Nanobody substitutions against a DUF4312 family protein

An arginine on a strand of the target, a DUF4312 family protein from Bacillota, offers a binder both a positive charge to pair with and a long side chain to lie against. The starting nanobody (VHH) meets this strand and its neighbours with its three CDR loops and its framework. All structures and outcomes here are computed by a model, and none has been measured.

Target: MYKELKHTLSLRGTGESKERAFNDVFSQIKPLVAKTFSNIVLQIEPQEVEVVSAIETSYTEKFLGILFPRKRIRYDIAVNITVRLRMIDMTEIQFEKRNEELSTVQRVLRMQ

Starting nanobody: EVQLVESGGGLVQAGGSLRLSCVASGITLKNHMTAWYRQPPGNERDWVATIVGDSTSYADSVKGRFTVSRDNAKNTLYLQMNSLEPEDTATYYCWDHDEAIWGQGTLVTVSS

Here is the predicted structure of the unmutated complex.
Amino acid sequence: MYKELKHTLSLRGTGESKERAFNDVFSQIKPLVAKTFSNIVLQIEPQEVEVVSAIETSYTEKFLGILFPRKRIRYDIAVNITVRLRMIDMTEIQFEKRNEELSTVQRVLRMQ
Amino acid sequence: EVQLVESGGGLVQAGGSLRLSCVASGITLKNHMTAWYRQPPGNERDWVATIVGDSTSYADSVKGRFTVSRDNAKNTLYLQMNSLEPEDTATYYCWDHDEAIWGQGTLVTVSS
């Protein structure tokens, strides 16, 4: 019932600093694992990070559309993160099947 | 509606080649981070390859044999698989990070 496995996640993040871009990536790990696996996830341990793409983009931001241009920096990273997952595998649980019928409300037939 | 549809799977002898396609609809893949994963029979889904912009990355087990690419005009992600081995037998899935969606998968069987 308890199991461990390694899984690699492909994730992208962005921010106004390198730290914020990486933190954006890391904040997505737990939600993505929960969405990807139907098992109950007990622990997610990052083991490896491979950077696929890292881009620093400078751009001009105009205040009020046309005035007072400002230079801004955006960091965009794409990574593959290998995690060790510790989980409960529910597929081995045998549920006793029961059917509970509601009263007359569930019947298709009307008295009229 | 956003969909990814894989195709190109089938039965192939060891040493052979296959090209998988993933056609996207409802989105434009050009600027998306996309990846291929595979699920061997009885095992969990494993990462295979990632493409974002012009950058690519591969799992060690497929480096030099598999190539990921994207055709922007056809809005299609490809996986060229060469020198196939029985261990490559799996259902192959495409993944779009930006929409957080999976395709339905295409089965590849490599016979010895």

Residues are numbered sequentially along each chain, not by an antibody scheme, and the arginine is target Arg12. Substitutions are always in the binder. Each design is built on and compared with the working design, the best so far, which is initially the starting nanobody.

1. Problem: What does Met33→Phe/Val52→Met/Trp95→Ser do, with a change in each CDR? Solution: It is predicted to impair binding severely and is set aside. Originally, binder Met33 rests against target Ser10, Leu11, Arg12 and Ala78, binder Val52 only grazes the target, and Trp95 leans on target Leu32. The variant has no reliable pose, and no single substitution can be blamed.

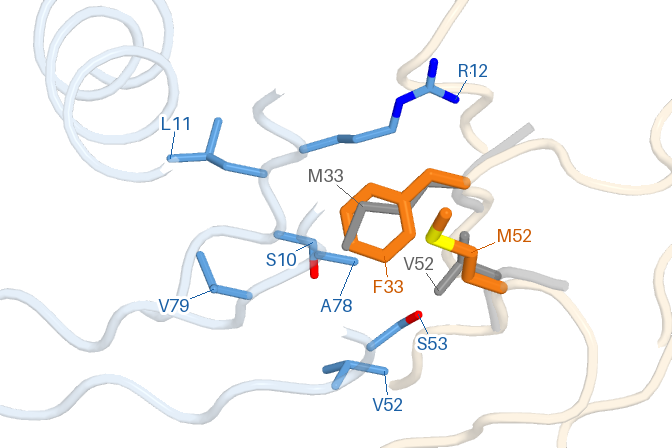
Met33→Phe and Val52→Met near target Ser10, Arg12 and Ala78, with old side chains gray, new ones orange and target residues blue. These views use one predicted model apiece and draw its polar contacts as dashes; some don't hold up in repeat predictions, and the text doesn't count them.

2. Problem: How does Ser57→Gly in CDR2 fare? Solution: It is predicted to be strongly deleterious, so serine stays. Binder Ser57 hydrogen-bonds to target Glu50 and Asn80 and touches target Val52. With glycine the complex cannot be modelled confidently, plausibly because the hydroxyl that makes those bonds is gone.

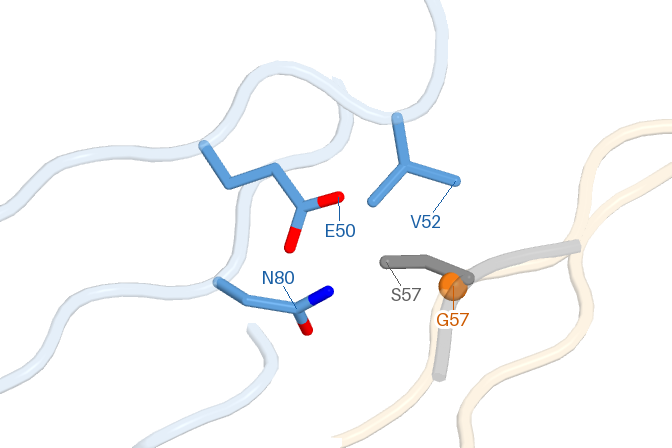
Ser57→Gly with target Glu50, Val52 and Asn80.

3. Problem: What follows from Val52→Asp/Ser57→Asp/His97→Tyr, in CDR2 and CDR3? Solution: The set is predicted to impair binding greatly and is dropped. Binder His97 lies against target Leu11 and Arg12, hydrogen-bonding to the Arg12 backbone and to target Gln28. No dependable pose remains. Aspartate at binder position 57 might repel target Glu50, but that effect is not isolated.

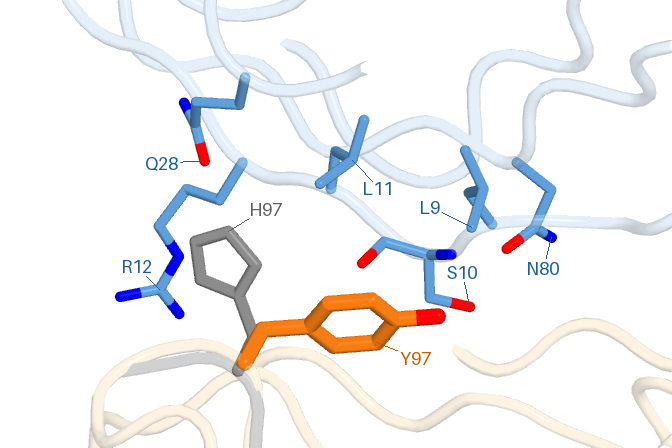
His97→Tyr laid onto the earlier pose, near target Leu11, Arg12 and Gln28.

4. Problem: What is the effect of Ser57→Leu? Solution: This substitution is predicted to be highly deleterious and is not kept. Leucine could in principle cover target Val52, but its side chain cannot hydrogen-bond to target Glu50 or Asn80, and the pose becomes uncertain. Together with glycine, it suggests a need for a small hydrogen-bonding residue here.

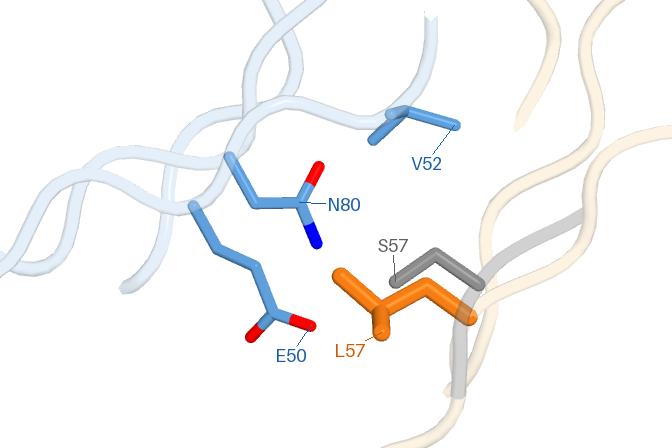
Ser57→Leu with target Glu50, Val52 and Asn80.

5. Problem: What happens with His97→Phe in CDR3? Solution: It is predicted to improve binding and enters the working design. Phenylalanine gives up histidine's hydrogen bonds but still covers target Leu11 and Arg12, while binder Trp95 gains contact with target Ser10. A nonpolar ring probably suits the leucine and the arginine's hydrocarbon stem well enough to outweigh the lost bonds.

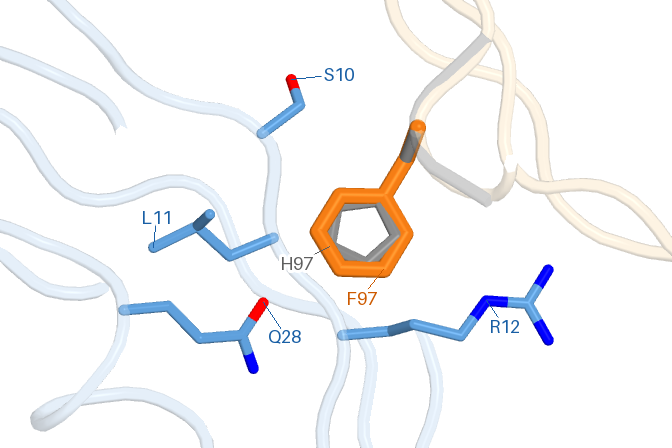
His97→Phe with target Ser10, Leu11, Arg12 and Gln28.

6. Problem: How does Thr34→Leu/Glu99→Asp/Ala100→Arg, in CDR1 and CDR3, compare? Solution: The combination is predicted to be beneficial, and all three substitutions carry forward. Binder Ala100 only brushes target Lys35, whereas the longer arginine hydrogen-bonds to target Gln28. Binder positions 34 and 99 make no lasting target contact before or after. Packing is lost between binder Tyr37 and target His7, and between binder Trp95 and target Ser10. The new bond may help, but the gain belongs to the set.

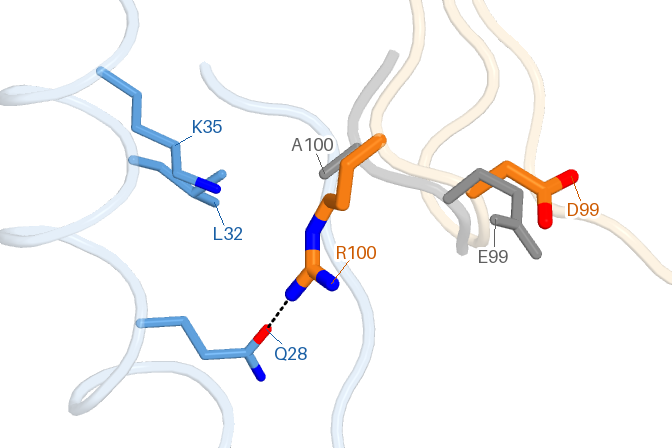
Ala100→Arg and Glu99→Asp with target Gln28, Leu32 and Lys35.

7. Problem: What does His32→Trp in CDR1 do? Solution: Tryptophan is predicted to impair binding, so histidine remains. Both side chains make only glancing contact with target Arg12. The larger ring adds no real packing, and the contacts do not explain the decline.

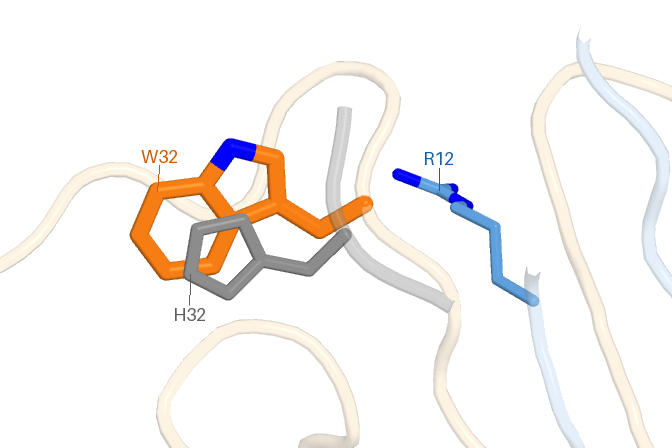
His32→Trp with target Arg12.

8. Problem: What comes of Met33→Leu in CDR1? Solution: Leucine is predicted to improve binding and joins the working design. It meets the same target residues as methionine, Ser10, Leu11, Arg12 and Ala78, while binder Val52 loses its packing on target Val52. The contacts give no clear reason, though a compact, less flexible hydrophobic side chain may fit this spot better.

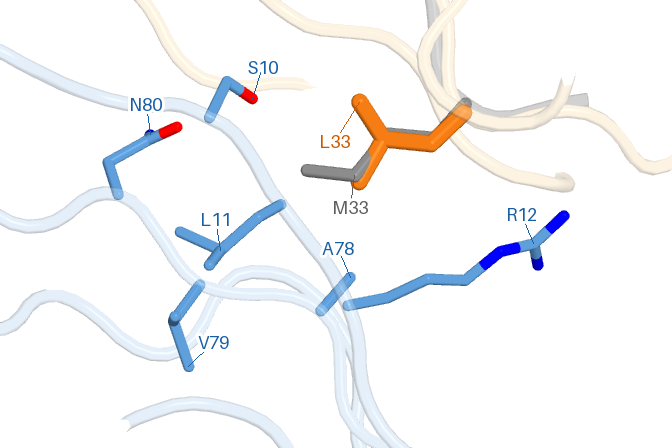
Met33→Leu with target Ser10, Leu11, Arg12 and Ala78.

9. Problem: How does Ala35→Gln/Thr50→Leu/Phe97→Leu, spanning all three CDRs, fare? Solution: It is predicted to be severely deleterious and is discarded. Binder Ala35 sits just within reach of target Ser10, and binder Thr50 hydrogen-bonds to target Ser10 and Asn80. The variant, which has no trustworthy pose, removes that hydroxyl, enlarges the alanine and takes away the ring over target Leu11 and Arg12. Any of these could contribute.

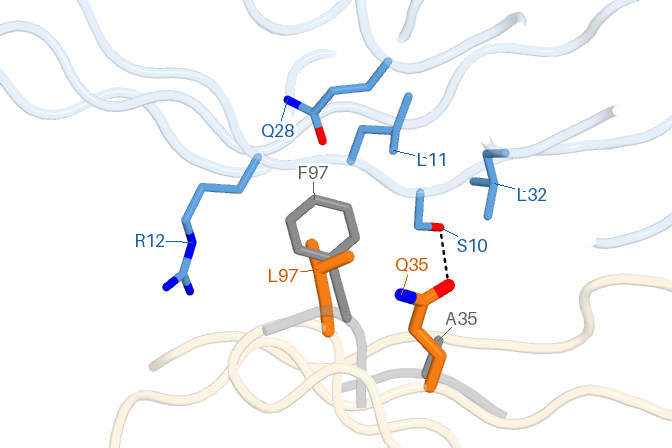
Phe97→Leu and Ala35→Gln near target Ser10, Leu11 and Arg12.

10. Problem: What is the effect of Asn31→Asp in CDR1? Solution: The change is predicted to be neutral, and asparagine is retained. Either residue hydrogen-bonds to target Arg12 through its own backbone, which probably explains why the side chain matters little. The added negative charge forms no salt bridge.

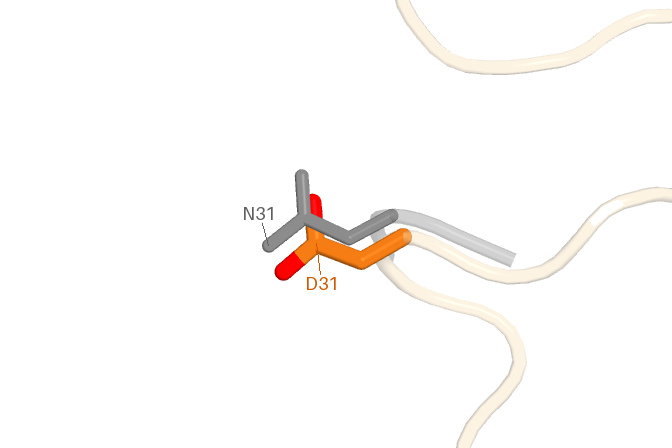
Asn31→Asp, with no target residue close enough to be drawn.

11. Problem: What follows from Thr50→Val/Phe97→Pro/Asp98→Pro, in CDR2 and CDR3? Solution: The trio is predicted to impair binding drastically and goes no further. Valine keeps threonine's shape without its hydroxyl. The prolines remove the ring on target Leu11 and Arg12 and binder Asp98's salt bridge to Arg12, and may distort the loop. No convincing pose emerges, and these causes cannot be separated.

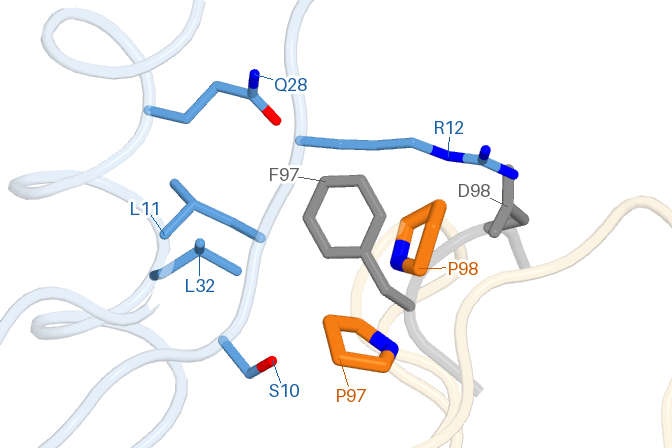
Phe97→Pro and Asp98→Pro laid onto the earlier pose, near target Leu11, Arg12 and Gln28.

12. Problem: What happens with Ser55→Ala in CDR2? Solution: Predicted binding is essentially unchanged, and the working design keeps serine. Binder Ser55 touches target Val52 and hydrogen-bonds to its backbone, whereas alanine keeps only the packing. This particular bond therefore seems to contribute little.

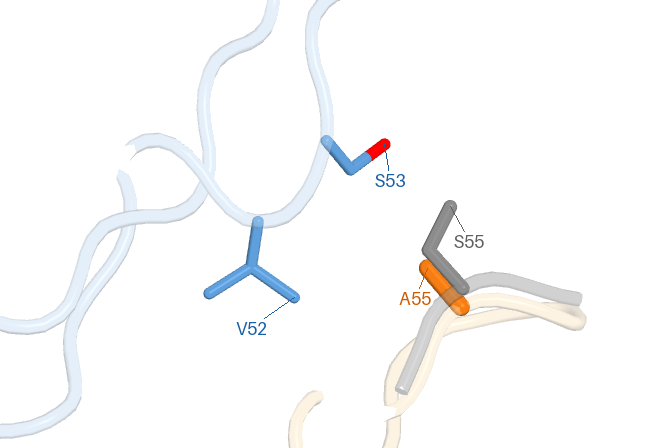
Ser55→Ala with target Val52 and Ser53.

13. Problem: How does Leu33→Tyr compare? Solution: Tyrosine is predicted to be strongly deleterious, so leucine stays. It retains leucine's packing partners and adds hydrogen bonds to target Asn80 and the target Val79 backbone. However, binder Val52 loses contact with target Ala78, and binder Ser57 loses its bond to target Asn80. The bulky ring may gain its contacts by displacing CDR2.

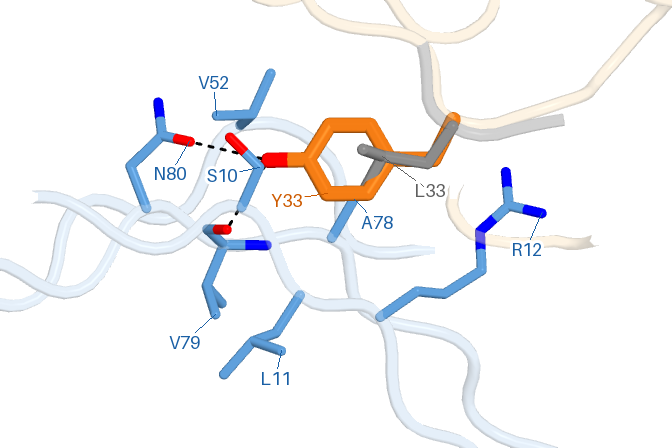
Leu33→Tyr with target Ser10, Ala78, Val79 and Asn80.

14. Problem: What does Leu33→Gln/Ser55→Asp/Thr56→Asn, in CDR1 and CDR2, do? Solution: It is predicted to impair binding heavily and is left behind. A polar amide replaces the leucine against target Leu11 and Ala78, and a charge replaces the serine beside target Val52, which binder Thr56 only skims. Added polarity may suit these nonpolar partners poorly, but the pose is unresolved and no substitution is isolated.

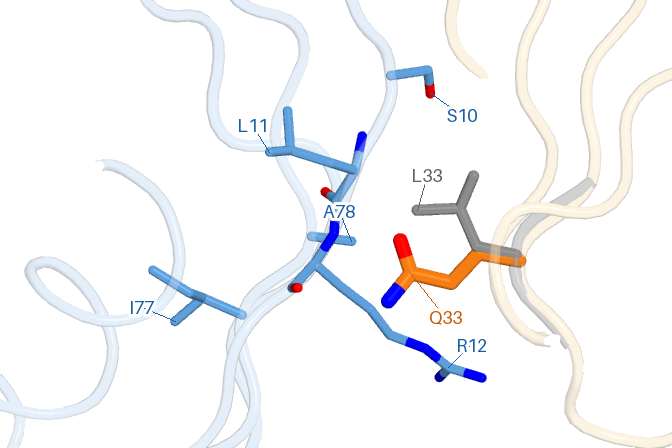
Leu33→Gln laid onto the earlier pose, near target Ser10, Leu11, Arg12 and Ala78.

15. Problem: What comes of Thr50→Tyr in CDR2? Solution: It is predicted to be highly deleterious, and threonine is kept. The variant cannot be placed with confidence. Tyrosine has a hydroxyl, but probably holds it too far out to reproduce threonine's bonds to target Ser10 and Asn80, and its ring may crowd the interface.

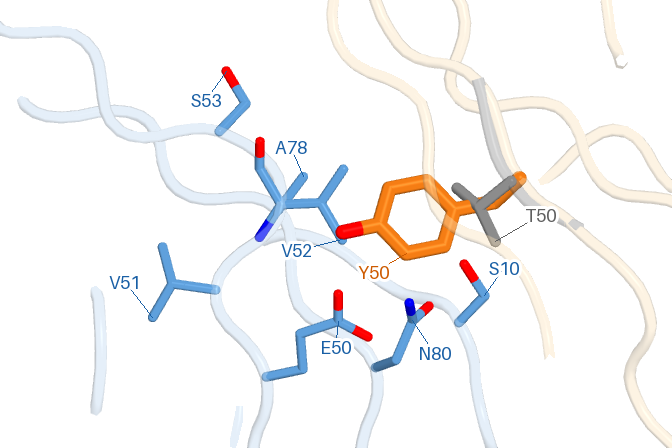
Thr50→Tyr laid onto the earlier pose, near target Ser10, Glu50 and Asn80.

16. Problem: What is the effect of Leu33→Phe? Solution: Phenylalanine is predicted to impair binding sharply and is not adopted. It still meets target Ser10, Leu11, Arg12 and Ala78, but binder Val52 loses contact with target Ala78, as it does with tyrosine. The shared result points to ring bulk as the likely difficulty, more than tyrosine's hydroxyl.

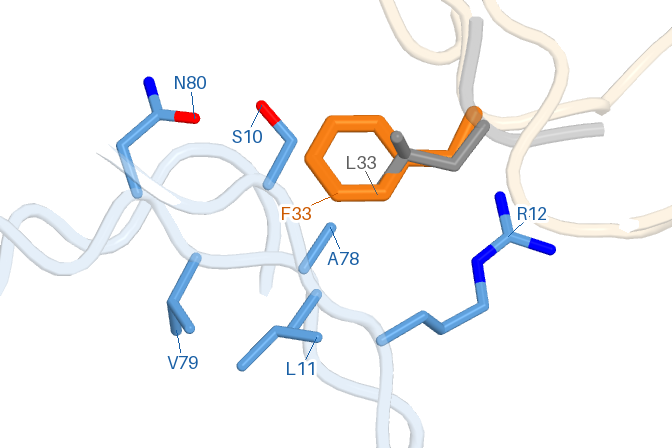
Leu33→Phe with target Ser10, Leu11, Arg12 and Ala78.

The best overall is design 8, carrying Met33→Leu/Thr34→Leu/His97→Phe/Glu99→Asp/Ala100→Arg. It is predicted to bind far better than the starting nanobody, with moderate confidence in the modelled interface.

Final nanobody: EVQLVESGGGLVQAGGSLRLSCVASGITLKNHLLAWYRQPPGNERDWVATIVGDSTSYADSVKGRFTVSRDNAKNTLYLQMNSLEPEDTATYYCWDFDDRIWGQGTLVTVSS

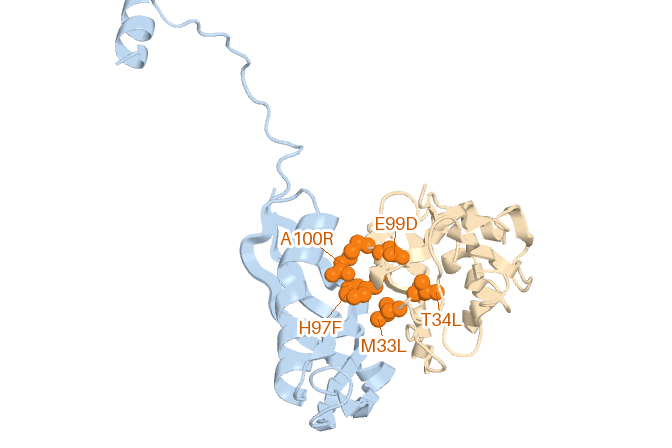
The whole final complex, with the target pale blue, the binder pale orange and side chains that differ from the start as orange spheres.

For this target, the predictions favor nonpolar cover over Leu11 and Arg12, from a compact aliphatic leucine at binder position 33 and a phenylalanine at 97. Binder Asp98 pairs with the arginine's charge, though it is never changed alone. They also favor small hydroxyl side chains at binder positions 50 and 57, with threonine bonding to target Ser10 and Asn80, and serine to target Glu50 and Asn80. Binder Arg100 reaches target Gln28 and Lys35, but is supported only as part of a set.

The framework supplies contacts that no design tests: binder Tyr37 bonds to the backbone of target Thr8 and Ser10, Trp47 lies against target Thr8 and Asn80, and Glu44 pairs with target Lys3. The binder tolerates aspartate at 31 and alanine at 55. The predictions weigh against aromatic rings at binder position 33, tyrosine at 50, glycine or leucine at 57, and, less strongly, tryptophan at 32.